# A Nanobody Against a Putative Anti-Sigma-B Factor Antagonist from Legionella

The target is the putative anti-sigma-B factor antagonist (anti-anti-sigma-B factor) from Legionella, possibly one domain of it.

Target sequence: MTDFVFEPAERMTFATVDADRKRLSSFYRSAAQQGSITINLEKVQHCDSAGLALLIEAKRLARQFNRTCKITGMSRQLAALAEFCRVSNLLAND

Starting nanobody, numbered sequentially along the chain: DVQLQESGGGLVQAGGSLRLSCAASGSVSSLDGMGWWRQAPGKEREFVARISNTGRTNLADSVKGRFTISIDSAENTLALQMNRLKPEDTAVYYCFAYGYDNYWGQGTQVTVSS

Folding the sequences together gives this model.
């Protein structure tokens, strides 16, 4: 059983976060019993503090389903935003 | 809304092959992927295979090397090629789809006799 990968679209912002949350929840339900979860941010070009909050929620949902969650593909700009918002530790891979 | 219709189930002898299909209709642009779960009598539903809208696939360890999942995006038709079938593969096979919500088909029976 290999990795279940969730790939957000180019934008993770205030304007998209409600739709993104639904997709994330549906993804977790479809993969809840098997494998690890990876959130691959390689496609993400625009992210604000709402997008970061969604990533923190992704970590919380993984715990709720007793799954591990890894975040990959974080750009330098996104990592800087996470550091500026003081949430880098919450997004760290276990 | 998305509607899923499975086909291709049936009775086959051990060592044989079957090909399941699942046609998706409705708001198919909202989907992030599709796949198959199965449920044997008296057991919980178990994951079999999925394919994402970007082509990533996952197969359960019990079916790797025997089952292949594919999608015809022009027809929005998911397929599961099942080779070297074993009696343990006997189950109702459910098509599922995920995206903004989860969707399930009605299921198609696969019975593998020894």
């Amino acid at each position: 059983m290999t990795d279940f990968v969730f790939e957000p679209a180019e934008r993770m912002t205030f304007a998209t976060v409600d739709a993104d949350r639904k997709r994330l929840s549906s993804f977790y339900r479809s993969a809840a019993q098997q494998g690890s979860i990876t959130i691959n941010l390689e496609k993400v070009q625009h992210c604000d503090s709402a997008g970061l909050a969604l990533l923190i929620e992704a970590k919380r949902l993984a715990r709720q389903f007793n799954r591990t969650c890894k975040i990959t593909g974080m750009s330098r700009q996104l990592a800087a935003l996470a550091e500026f918002c003081r949430v880098s530790n919450l997004l760290a891979n276990d | 809304d998305v509607q899923l219709q499975e086909s291709g189930g049936g009775l086959v002898q051990a060592g044989g092959s079957l090909r399941l299909s699942c046609a998706a209709s409705g708001s198919v642009s909202s989907l992030d992927g599709m796949g198959w779960w199965r449920q044997a009598p008296g057991k919980e539903r178990e994951f079999v295979a999925r394919i994402s809208n970007t082509g990533r696939t996952n197969l359960a360890d019990s079916v790797k090397g025997r089952f292949t999942i594919s999608i015809d995006s022009a027809e929005n038709t998911l397929a599961l090629q099942m080779n070297r079938l074993k009696p343990e593969d006997t189950a109702v096979y459910y098509c599922f789809a995920y995206g903004y919500d989860n969707y399930w088909g009605q299921g198609t029976q696969v019975t593998v006799s020894s």

Structures and outcomes alike are computed, not measured, so every effect on binding described here is a prediction.

## Round 1: threonine 57 to aspartate, tyrosine 100 to proline

Together, these substitutions are expected to hurt binding, and the parent sequence stays as it was. Binder Thr57, in CDR2, only grazes target Thr2. Binder Tyr100, in CDR3, lies against target Ala19 and Arg23. The variant's modelled placement is too uncertain to read new contacts from. A likely factor is that proline lacks the aromatic ring that covered Arg23, though the pair cannot be separated.

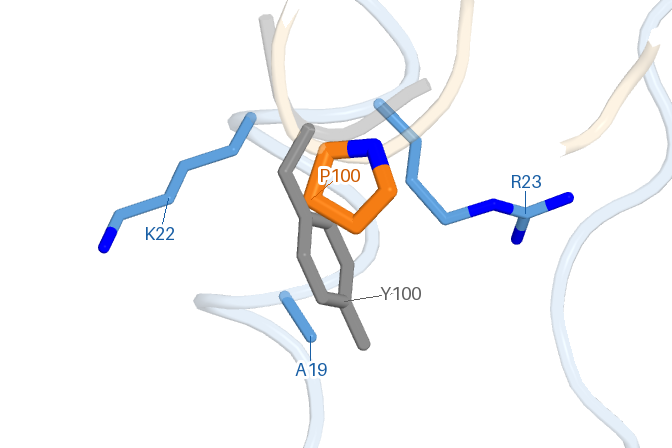
Close-up of tyrosine 100 to proline, with the old side chain in gray, the new one in orange and target residues Ala19, Lys22 and Arg23 in blue. Each close-up shows one of several predicted models, with close polar atoms joined by dashes; the discussion ignores those that don't recur across predictions.

## Round 2: asparagine 102 to leucine

Predicted affinity rises with this CDR3 substitution, and Leu102 enters the parent sequence. Binder Asn102 hydrogen-bonds to target Ser26, to both its side chain and its backbone, and to Arg29, while also resting against both residues. Leu102 keeps only the packing against Arg29. Nearby, binder Tyr98 now touches Ser26 as well, while the backbone of binder Asp101 loses its hydrogen bond to that serine. The gain comes despite fewer polar contacts, perhaps because leucine gives up less to leave water than asparagine's amide does.

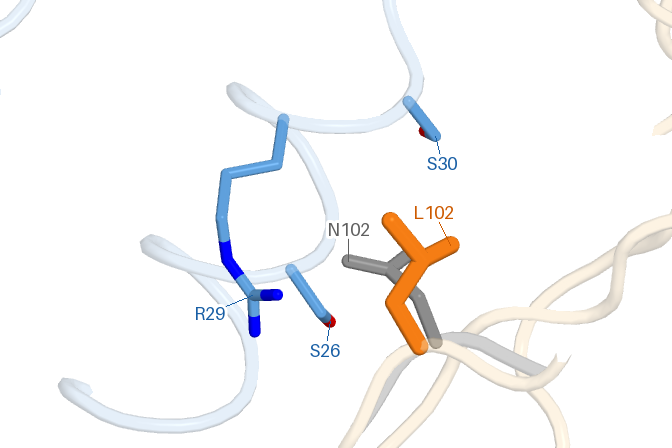
Close-up of asparagine 102 to leucine beside target residues Ser26, Arg29 and Ser30.

## Round 3: tyrosine 98 to phenylalanine, leucine 102 to threonine

This pair is expected to hurt binding badly, so neither substitution is kept. Both positions are in CDR3. In the parent, binder Tyr98 covers target Ser26, Phe27 and Ser30; Phe98 reaches only Ser30. Thr102 trades leucine's packing on Arg29 for a hydrogen bond with Ser26. New contacts from binder Trp37 and Arg45 to target Gln33, and a regained backbone hydrogen bond from Asp101 to Ser26, do not rescue the design. The shrunken contact at 98 and the smaller, more polar residue at 102 may both contribute.

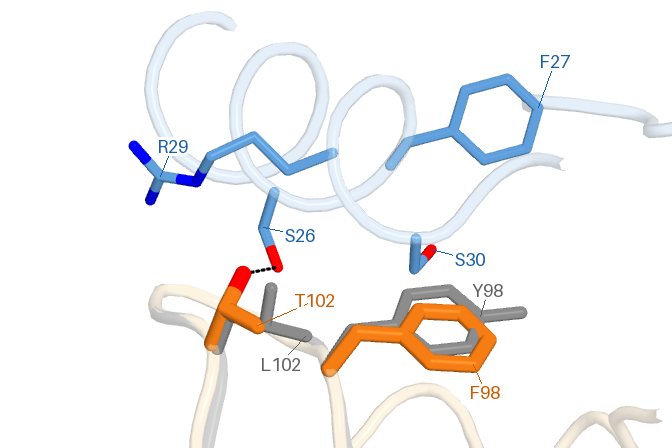
Close-up of tyrosine 98 to phenylalanine and leucine 102 to threonine beside target residues Ser26, Phe27, Arg29 and Ser30.

## Round 4: asparagine 58 to phenylalanine, aspartate 101 to tryptophan

Predicted affinity falls steeply, and the parent sequence is unchanged. Binder Asn58, in CDR2, hydrogen-bonds to the backbone of target Asp3 and rests on Phe4. Binder Asp101, in CDR3, forms a salt bridge with target Arg29. The variant has no dependable modelled placement, but the chemistry is suggestive: phenylalanine cannot make the side-chain hydrogen bond, and tryptophan has no negative charge to offer Arg29. Which loss matters more is unresolved.

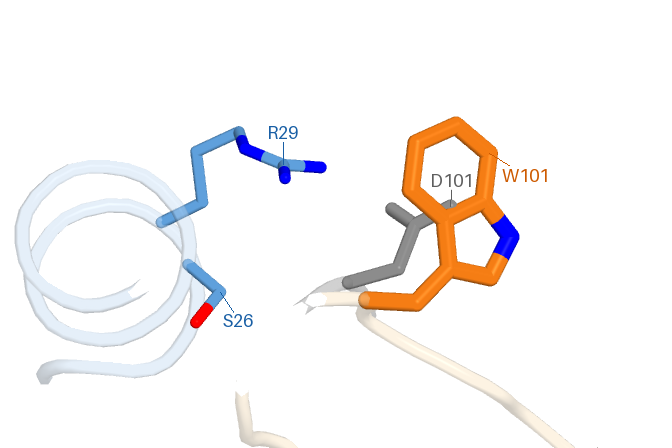
Close-up of aspartate 101 to tryptophan, laid onto the parent's pose, beside target residues Ser26 and Arg29.

## Round 5: arginine 50 to tyrosine

On its own, this CDR2 substitution is expected to hurt, and Arg50 remains. The parent's arginine packs against target Phe4 and Phe27. Tyr50 stays on Phe4 and gains a hydrogen bond to the backbone of Val5, but no longer touches Phe27. The new polar contact apparently does not repay the lost one.

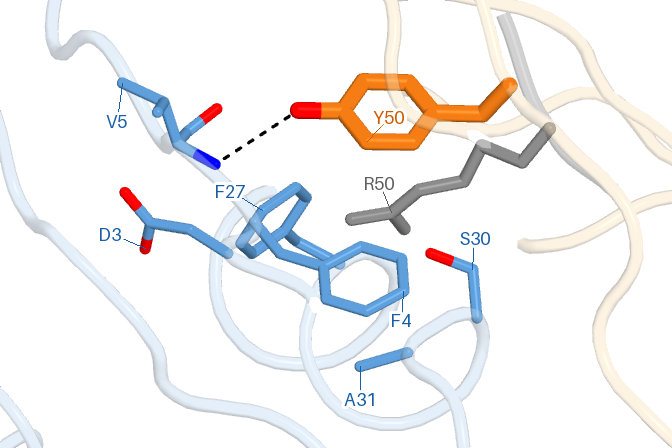
Close-up of arginine 50 to tyrosine beside target residues Asp3, Phe4, Val5, Phe27, Ser30 and Ala31.

## Round 6: threonine 54 to lysine, tyrosine 98 to lysine

The double substitution is expected to hurt severely, and it is set aside. Binder Thr54, in CDR2, sits at the edge of contact with target Glu7, where a positive charge might look attractive. Binder Tyr98 is far more engaged, covering target Ser26, Phe27 and Ser30. No trustworthy placement emerges for the variant. One plausible cause is the exchange of an aromatic ring for a charged chain next to Phe27, but position 54 cannot be excluded.

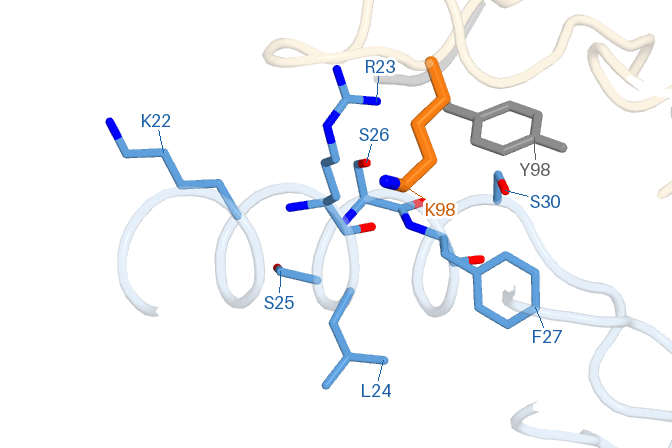
Close-up of tyrosine 98 to lysine, laid onto the parent's pose, beside target residues Lys22 to Phe27 and Ser30.

## Round 7: aspartate 32 to histidine, asparagine 58 to tyrosine

Predicted affinity drops sharply for this pair, and the parent sequence carries on. Binder Asp32, in CDR1, forms a salt bridge with target Arg23; binder Asn58 holds the backbone of target Asp3 and packs against Phe4. The model gives no reliable view of the replacements. Histidine cannot supply aspartate's negative charge, which may explain part of the loss, while tyrosine at 58 is much bulkier than asparagine.

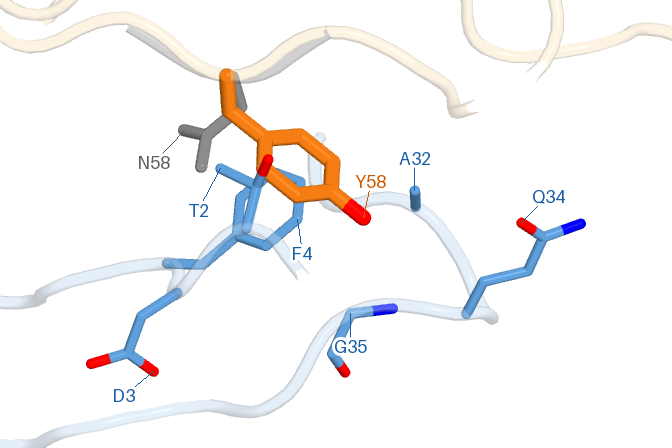
Close-up of asparagine 58 to tyrosine, laid onto the parent's pose, beside target residues Thr2, Asp3, Phe4, Ala32, Gln34 and Gly35.

## Round 8: serine 30 to threonine, tyrosine 98 to leucine

Binding is expected to weaken, though less drastically than in the previous round, and neither residue is adopted. Binder Ser30, in CDR1, offers a backbone hydrogen bond to target Arg23; Thr30 has no lasting contact. At 98, leucine still covers target Ser26 and Phe27 but loses Ser30. Binder Trp37 gains a hydrogen bond to the backbone of target Ser30. Leucine's lack of an aromatic ring and hydroxyl may matter, but the two changes remain entangled.

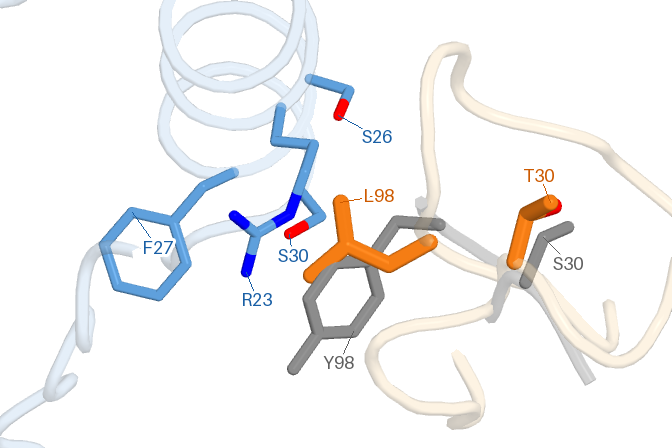
Close-up of tyrosine 98 to leucine and serine 30 to threonine beside target residues Arg23, Ser26, Phe27 and Ser30.

## Round 9: tyrosine 98 to asparagine

This single substitution leaves predicted affinity about level, and the parent sequence keeps Tyr98. Asn98 gives up contact with target Phe27 but stays against Ser26 and Ser30, adding a hydrogen bond with Ser26. Binder Trp37 gains a hydrogen bond to the backbone of target Ser30, while binder Arg56 loses its salt bridge with Glu7. The new polar contacts may roughly balance the losses.

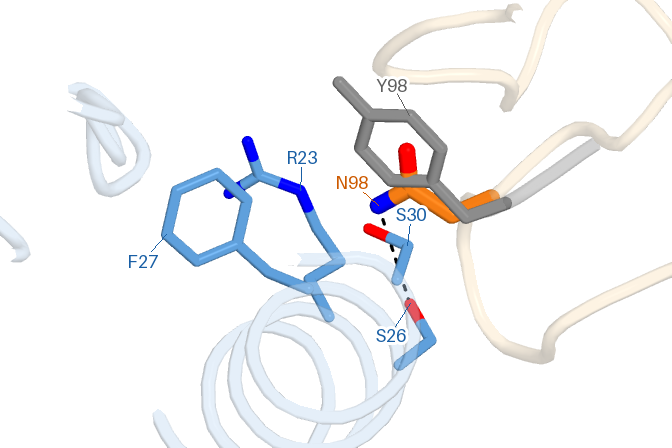
Close-up of tyrosine 98 to asparagine beside target residues Arg23, Ser26, Phe27 and Ser30.

## Round 10: serine 30 to lysine, arginine 56 to tyrosine

Together, these substitutions are expected to help, and both join the parent sequence. Lys30 makes no stable contact, so the backbone hydrogen bond from position 30 to target Arg23 disappears. In CDR2, binder Arg56 had packed on target Val5 and paired with Glu7. Tyr56 rests on both residues and hydrogen-bonds with Asn40. Binder Trp37 now hydrogen-bonds to the backbone of target Ser30, Thr54 packs on Glu7, and Asn58 also bonds to the backbone of Thr2. Tyrosine's combination of ring and hydroxyl plausibly suits this mixed patch, though the shared result does not prove it.

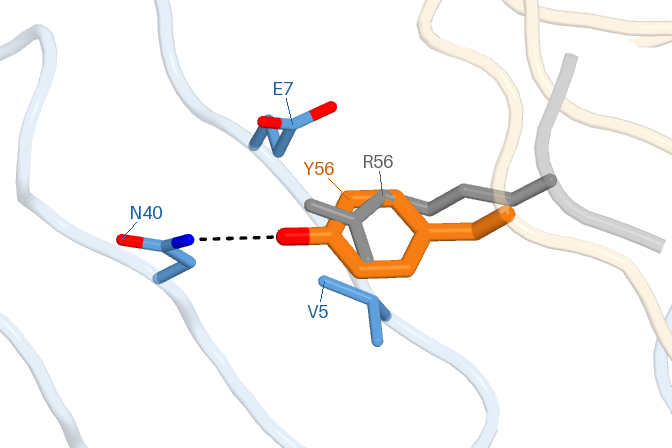
Close-up of arginine 56 to tyrosine beside target residues Val5, Glu7 and Asn40.

## Round 11: aspartate 32 to tyrosine, tyrosine 100 to glutamine

Predicted affinity falls by a large margin, and the pair is dropped. Binder Asp32 carries the salt bridge to target Arg23, while binder Tyr100 packs on that same arginine and on Ala19. The variant cannot be placed with confidence. The pair removes both a negative charge and an aromatic ring from the surroundings of Arg23, a reasonable but unproven explanation.

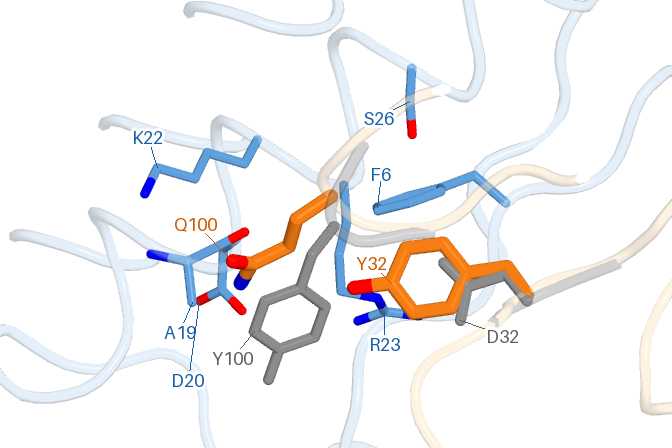
Close-up of tyrosine 100 to glutamine and aspartate 32 to tyrosine, laid onto the parent's pose, beside target residues Phe6, Ala19, Asp20, Lys22, Arg23 and Ser26.

## Round 12: asparagine 58 to phenylalanine, leucine 102 to glutamine

This combination is expected to hurt greatly, leaving the parent sequence intact. Binder Asn58 now hydrogen-bonds to the backbone of both target Thr2 and Asp3 while packing on Phe4; binder Leu102 lies on Arg29. Neither new residue has a dependable placement. Phenylalanine cannot replace asparagine's hydrogen bonds, and glutamine brings back a polar amide at 102. Either could contribute.

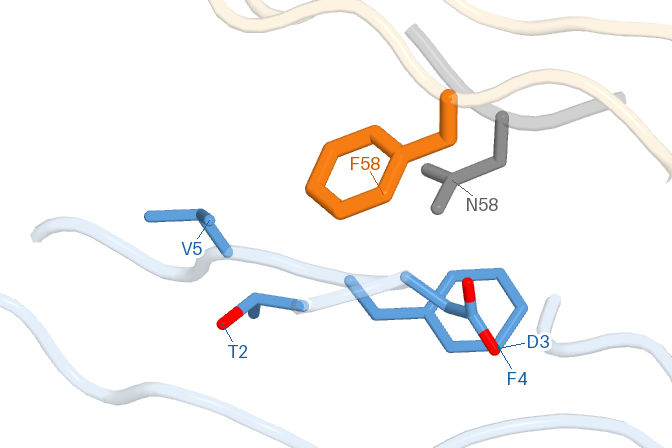
Close-up of asparagine 58 to phenylalanine beside target residues Thr2, Asp3, Phe4 and Val5.

## Round 13: threonine 57 to leucine, tyrosine 100 to tryptophan

Predicted affinity rises, and both substitutions are carried forward. Leu57 makes a backbone hydrogen bond to target Thr2, where Thr57 had only marginal contact. Trp100 covers the same target residues as tyrosine did, Ala19 and Arg23, and binder Asp32 now packs on Arg23 in addition to its salt bridge. Tryptophan's larger aromatic surface may strengthen this region, but Leu57 could share the credit.

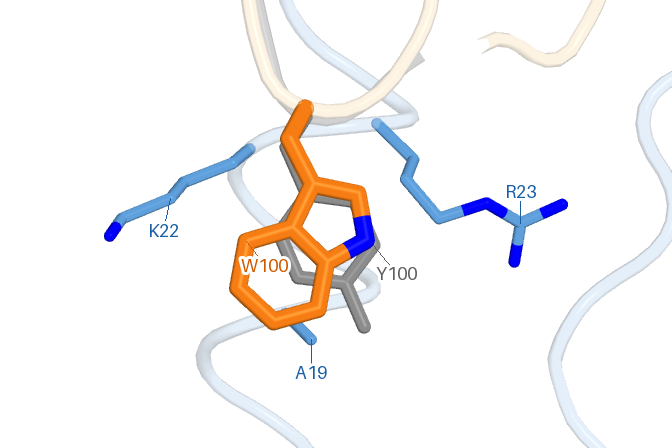
Close-up of tyrosine 100 to tryptophan beside target residues Ala19, Lys22 and Arg23.

## Round 14: aspartate 32 to serine, arginine 50 to serine

The two serines are expected to hurt binding severely, and neither is retained. Binder Asp32 both packs on and pairs with target Arg23. Binder Arg50 has become a hub: it packs on target Phe4, Phe27 and Ala31, and hydrogen-bonds to the backbone of Phe27 and to Ser30. The variant's placement is unreliable. Serine is uncharged and much shorter than arginine, so both sites probably lose contact.

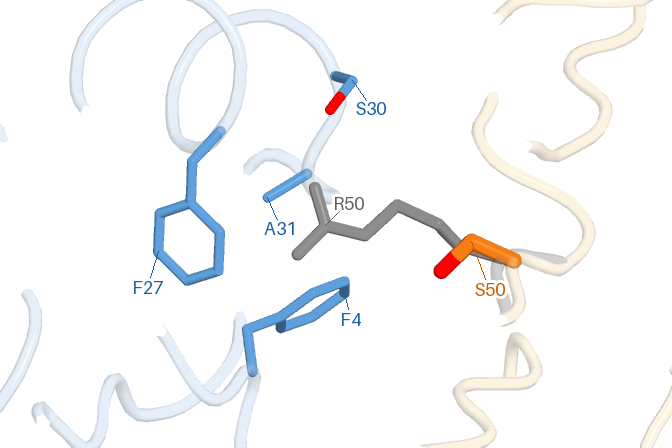
Close-up of arginine 50 to serine, laid onto the parent's pose, beside target residues Phe4, Phe27, Ser30 and Ala31.

## Round 15: aspartate 32 to glycine, leucine 59 to aspartate

Again the predicted loss is large, and the parent sequence stands. Glycine has no side chain with which to meet target Arg23, whereas Asp32 engages it by charge and packing. Binder Leu59, in CDR2, merely skirts target Met1, so its removal forfeits little visible contact. No confident arrangement is available for the variant. The missing charge at 32 is the more visible suspect, but aspartate 59 may also do harm.

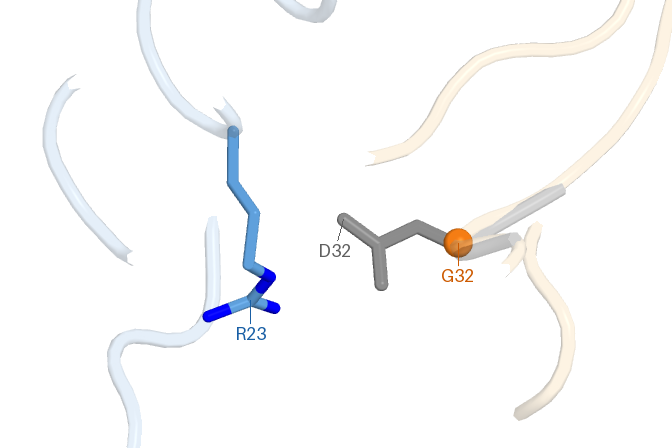
Close-up of aspartate 32 to glycine, laid onto the parent's pose, beside target residue Arg23.

## Round 16: tyrosine 98 to glycine

Alone, this substitution is expected to hurt badly, and Tyr98 is retained. Gly98 has no persistent contact in place of tyrosine's packing on target Ser26, Phe27 and Ser30. The damage spreads: binder Arg50 loses its hydrogen bonds to the Phe27 backbone and Ser30, and its packing on Ala31. Binder Leu102 gains contact with Ser30, which does not compensate. The simplest inference is that this site needs a side chain to fill it.

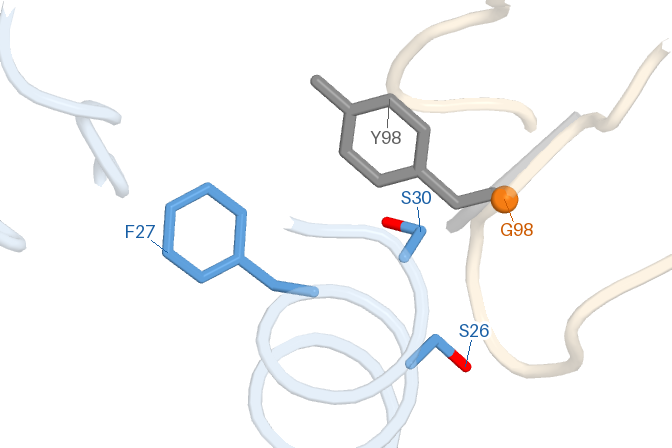
Close-up of tyrosine 98 to glycine beside target residues Ser26, Phe27 and Ser30.

## Round 17: tyrosine 56 to histidine

Predicted affinity falls with this single CDR2 substitution, and Tyr56 stays. Histidine still packs on target Val5 but loses both the contact with Glu7 and the hydrogen bond with Asn40. Its smaller ring, without tyrosine's hydroxyl, probably serves this patch less completely.

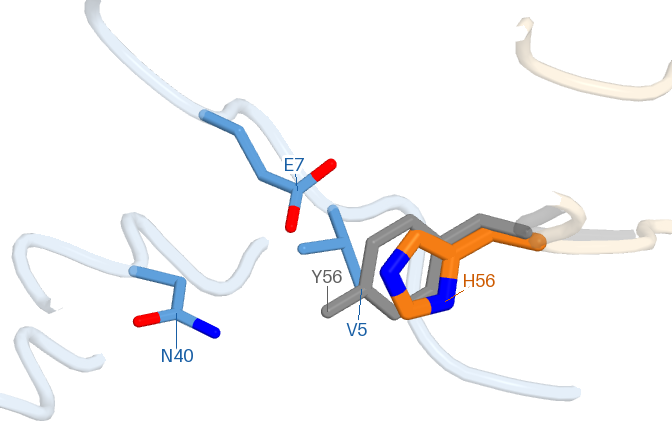
Close-up of tyrosine 56 to histidine beside target residues Val5, Glu7 and Asn40.

## Round 18: arginine 50 to tyrosine, asparagine 58 to tyrosine

This CDR2 pair is expected to hurt severely, and the parent sequence is kept. Binder Arg50 gives up its place across target Phe4, Phe27, Ser30 and Ala31, and binder Asn58 its hydrogen bonds to the backbone of Thr2 and Asp3. The variant has no settled placement. Two bulky rings probably cannot stand in for a long charged chain and a compact amide.

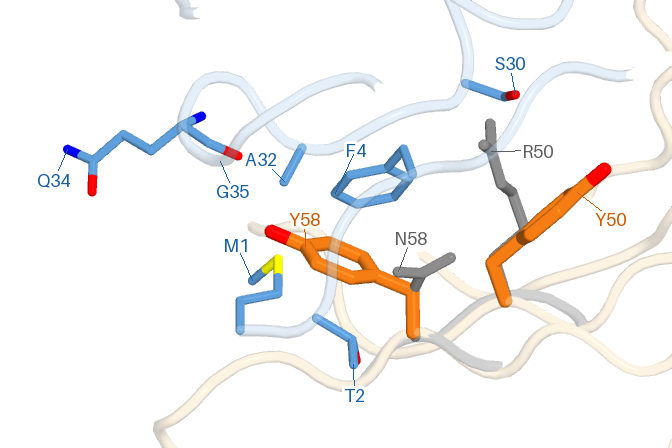
Close-up of asparagine 58 to tyrosine and arginine 50 to tyrosine, laid onto the parent's pose, beside target residues Met1, Thr2, Phe4, Ser30, Ala32, Gln34 and Gly35.

## Round 19: asparagine 58 to threonine, tyrosine 98 to arginine

Predicted affinity falls far below the parent's, and neither substitution is accepted. Threonine is polar like asparagine but lacks its amide, while arginine puts a positive charge where Tyr98 packs on target Ser26, Phe27 and Ser30. With target Arg29 in the same region, repulsion is possible. The uncertain placement leaves the cause open.

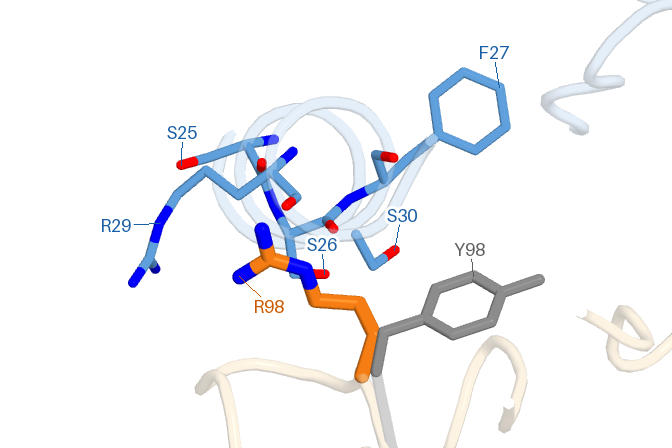
Close-up of tyrosine 98 to arginine, laid onto the parent's pose, beside target residues Ser25, Ser26, Phe27, Arg29 and Ser30.

## The resulting design

The best design is the one reached in round 13. It carries lysine 30, tyrosine 56, leucine 57, tryptophan 100 and leucine 102, and is predicted to bind far better than the starting nanobody, through a confidently modelled interface.

Final nanobody sequence: DVQLQESGGGLVQAGGSLRLSCAASGSVSKLDGMGWWRQAPGKEREFVARISNTGYLNLADSVKGRFTISIDSAENTLALQMNRLKPEDTAVYYCFAYGWDLYWGQGTQVTVSS

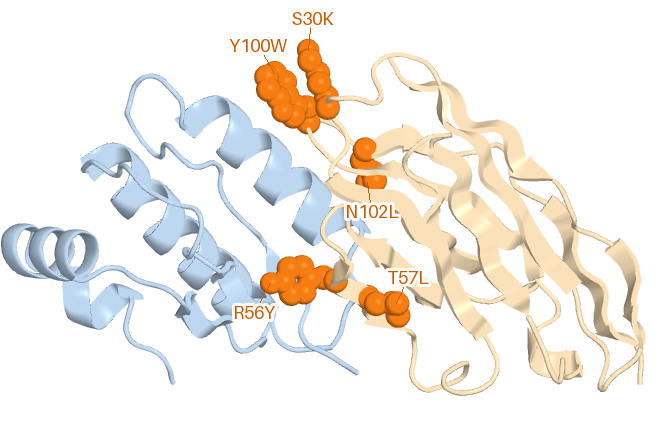
The whole final complex, with the target in pale blue, the binder in pale orange and the side chains that differ from the start shown as orange spheres.

## What this target wants from a binder

The predictions favor a negative charge at binder position 32, facing target Arg23. Histidine, tyrosine, serine and glycine there all accompany large losses, though always with a second substitution. Aspartate 101, paired with Arg29, looks similarly useful, on the evidence of one double substitution.

In CDR2, position 50 favors a long, positively charged side chain that can span Phe4, Phe27 and Ser30; tyrosine alone is worse. Position 58 favors a compact amide that holds the backbone of Thr2 and Asp3. Phenylalanine, tyrosine and threonine all fare badly there, but never alone. Position 56 favors tyrosine over histidine; its advantage over arginine is less certain, because lysine 30 arrived with it.

In CDR3, position 98 calls for a side chain that fills the space over Ser26, Phe27 and Ser30. Tyrosine serves well, asparagine is about equal, and glycine is strongly disfavored. Lysine and arginine look unpromising, but were tried only in pairs. Position 102 favors leucine over asparagine, a clean comparison, and polar replacements are best avoided. Position 100 appears to favor a broad aromatic ring over Ala19 and Arg23, with tryptophan's gain shared with leucine 57.

The broader lesson is that more hydrogen bonds do not guarantee a better prediction. The predictions favor matching charge at the arginines, keeping compact polar contacts at the target's first residues, and preserving well-filled packing around Phe27.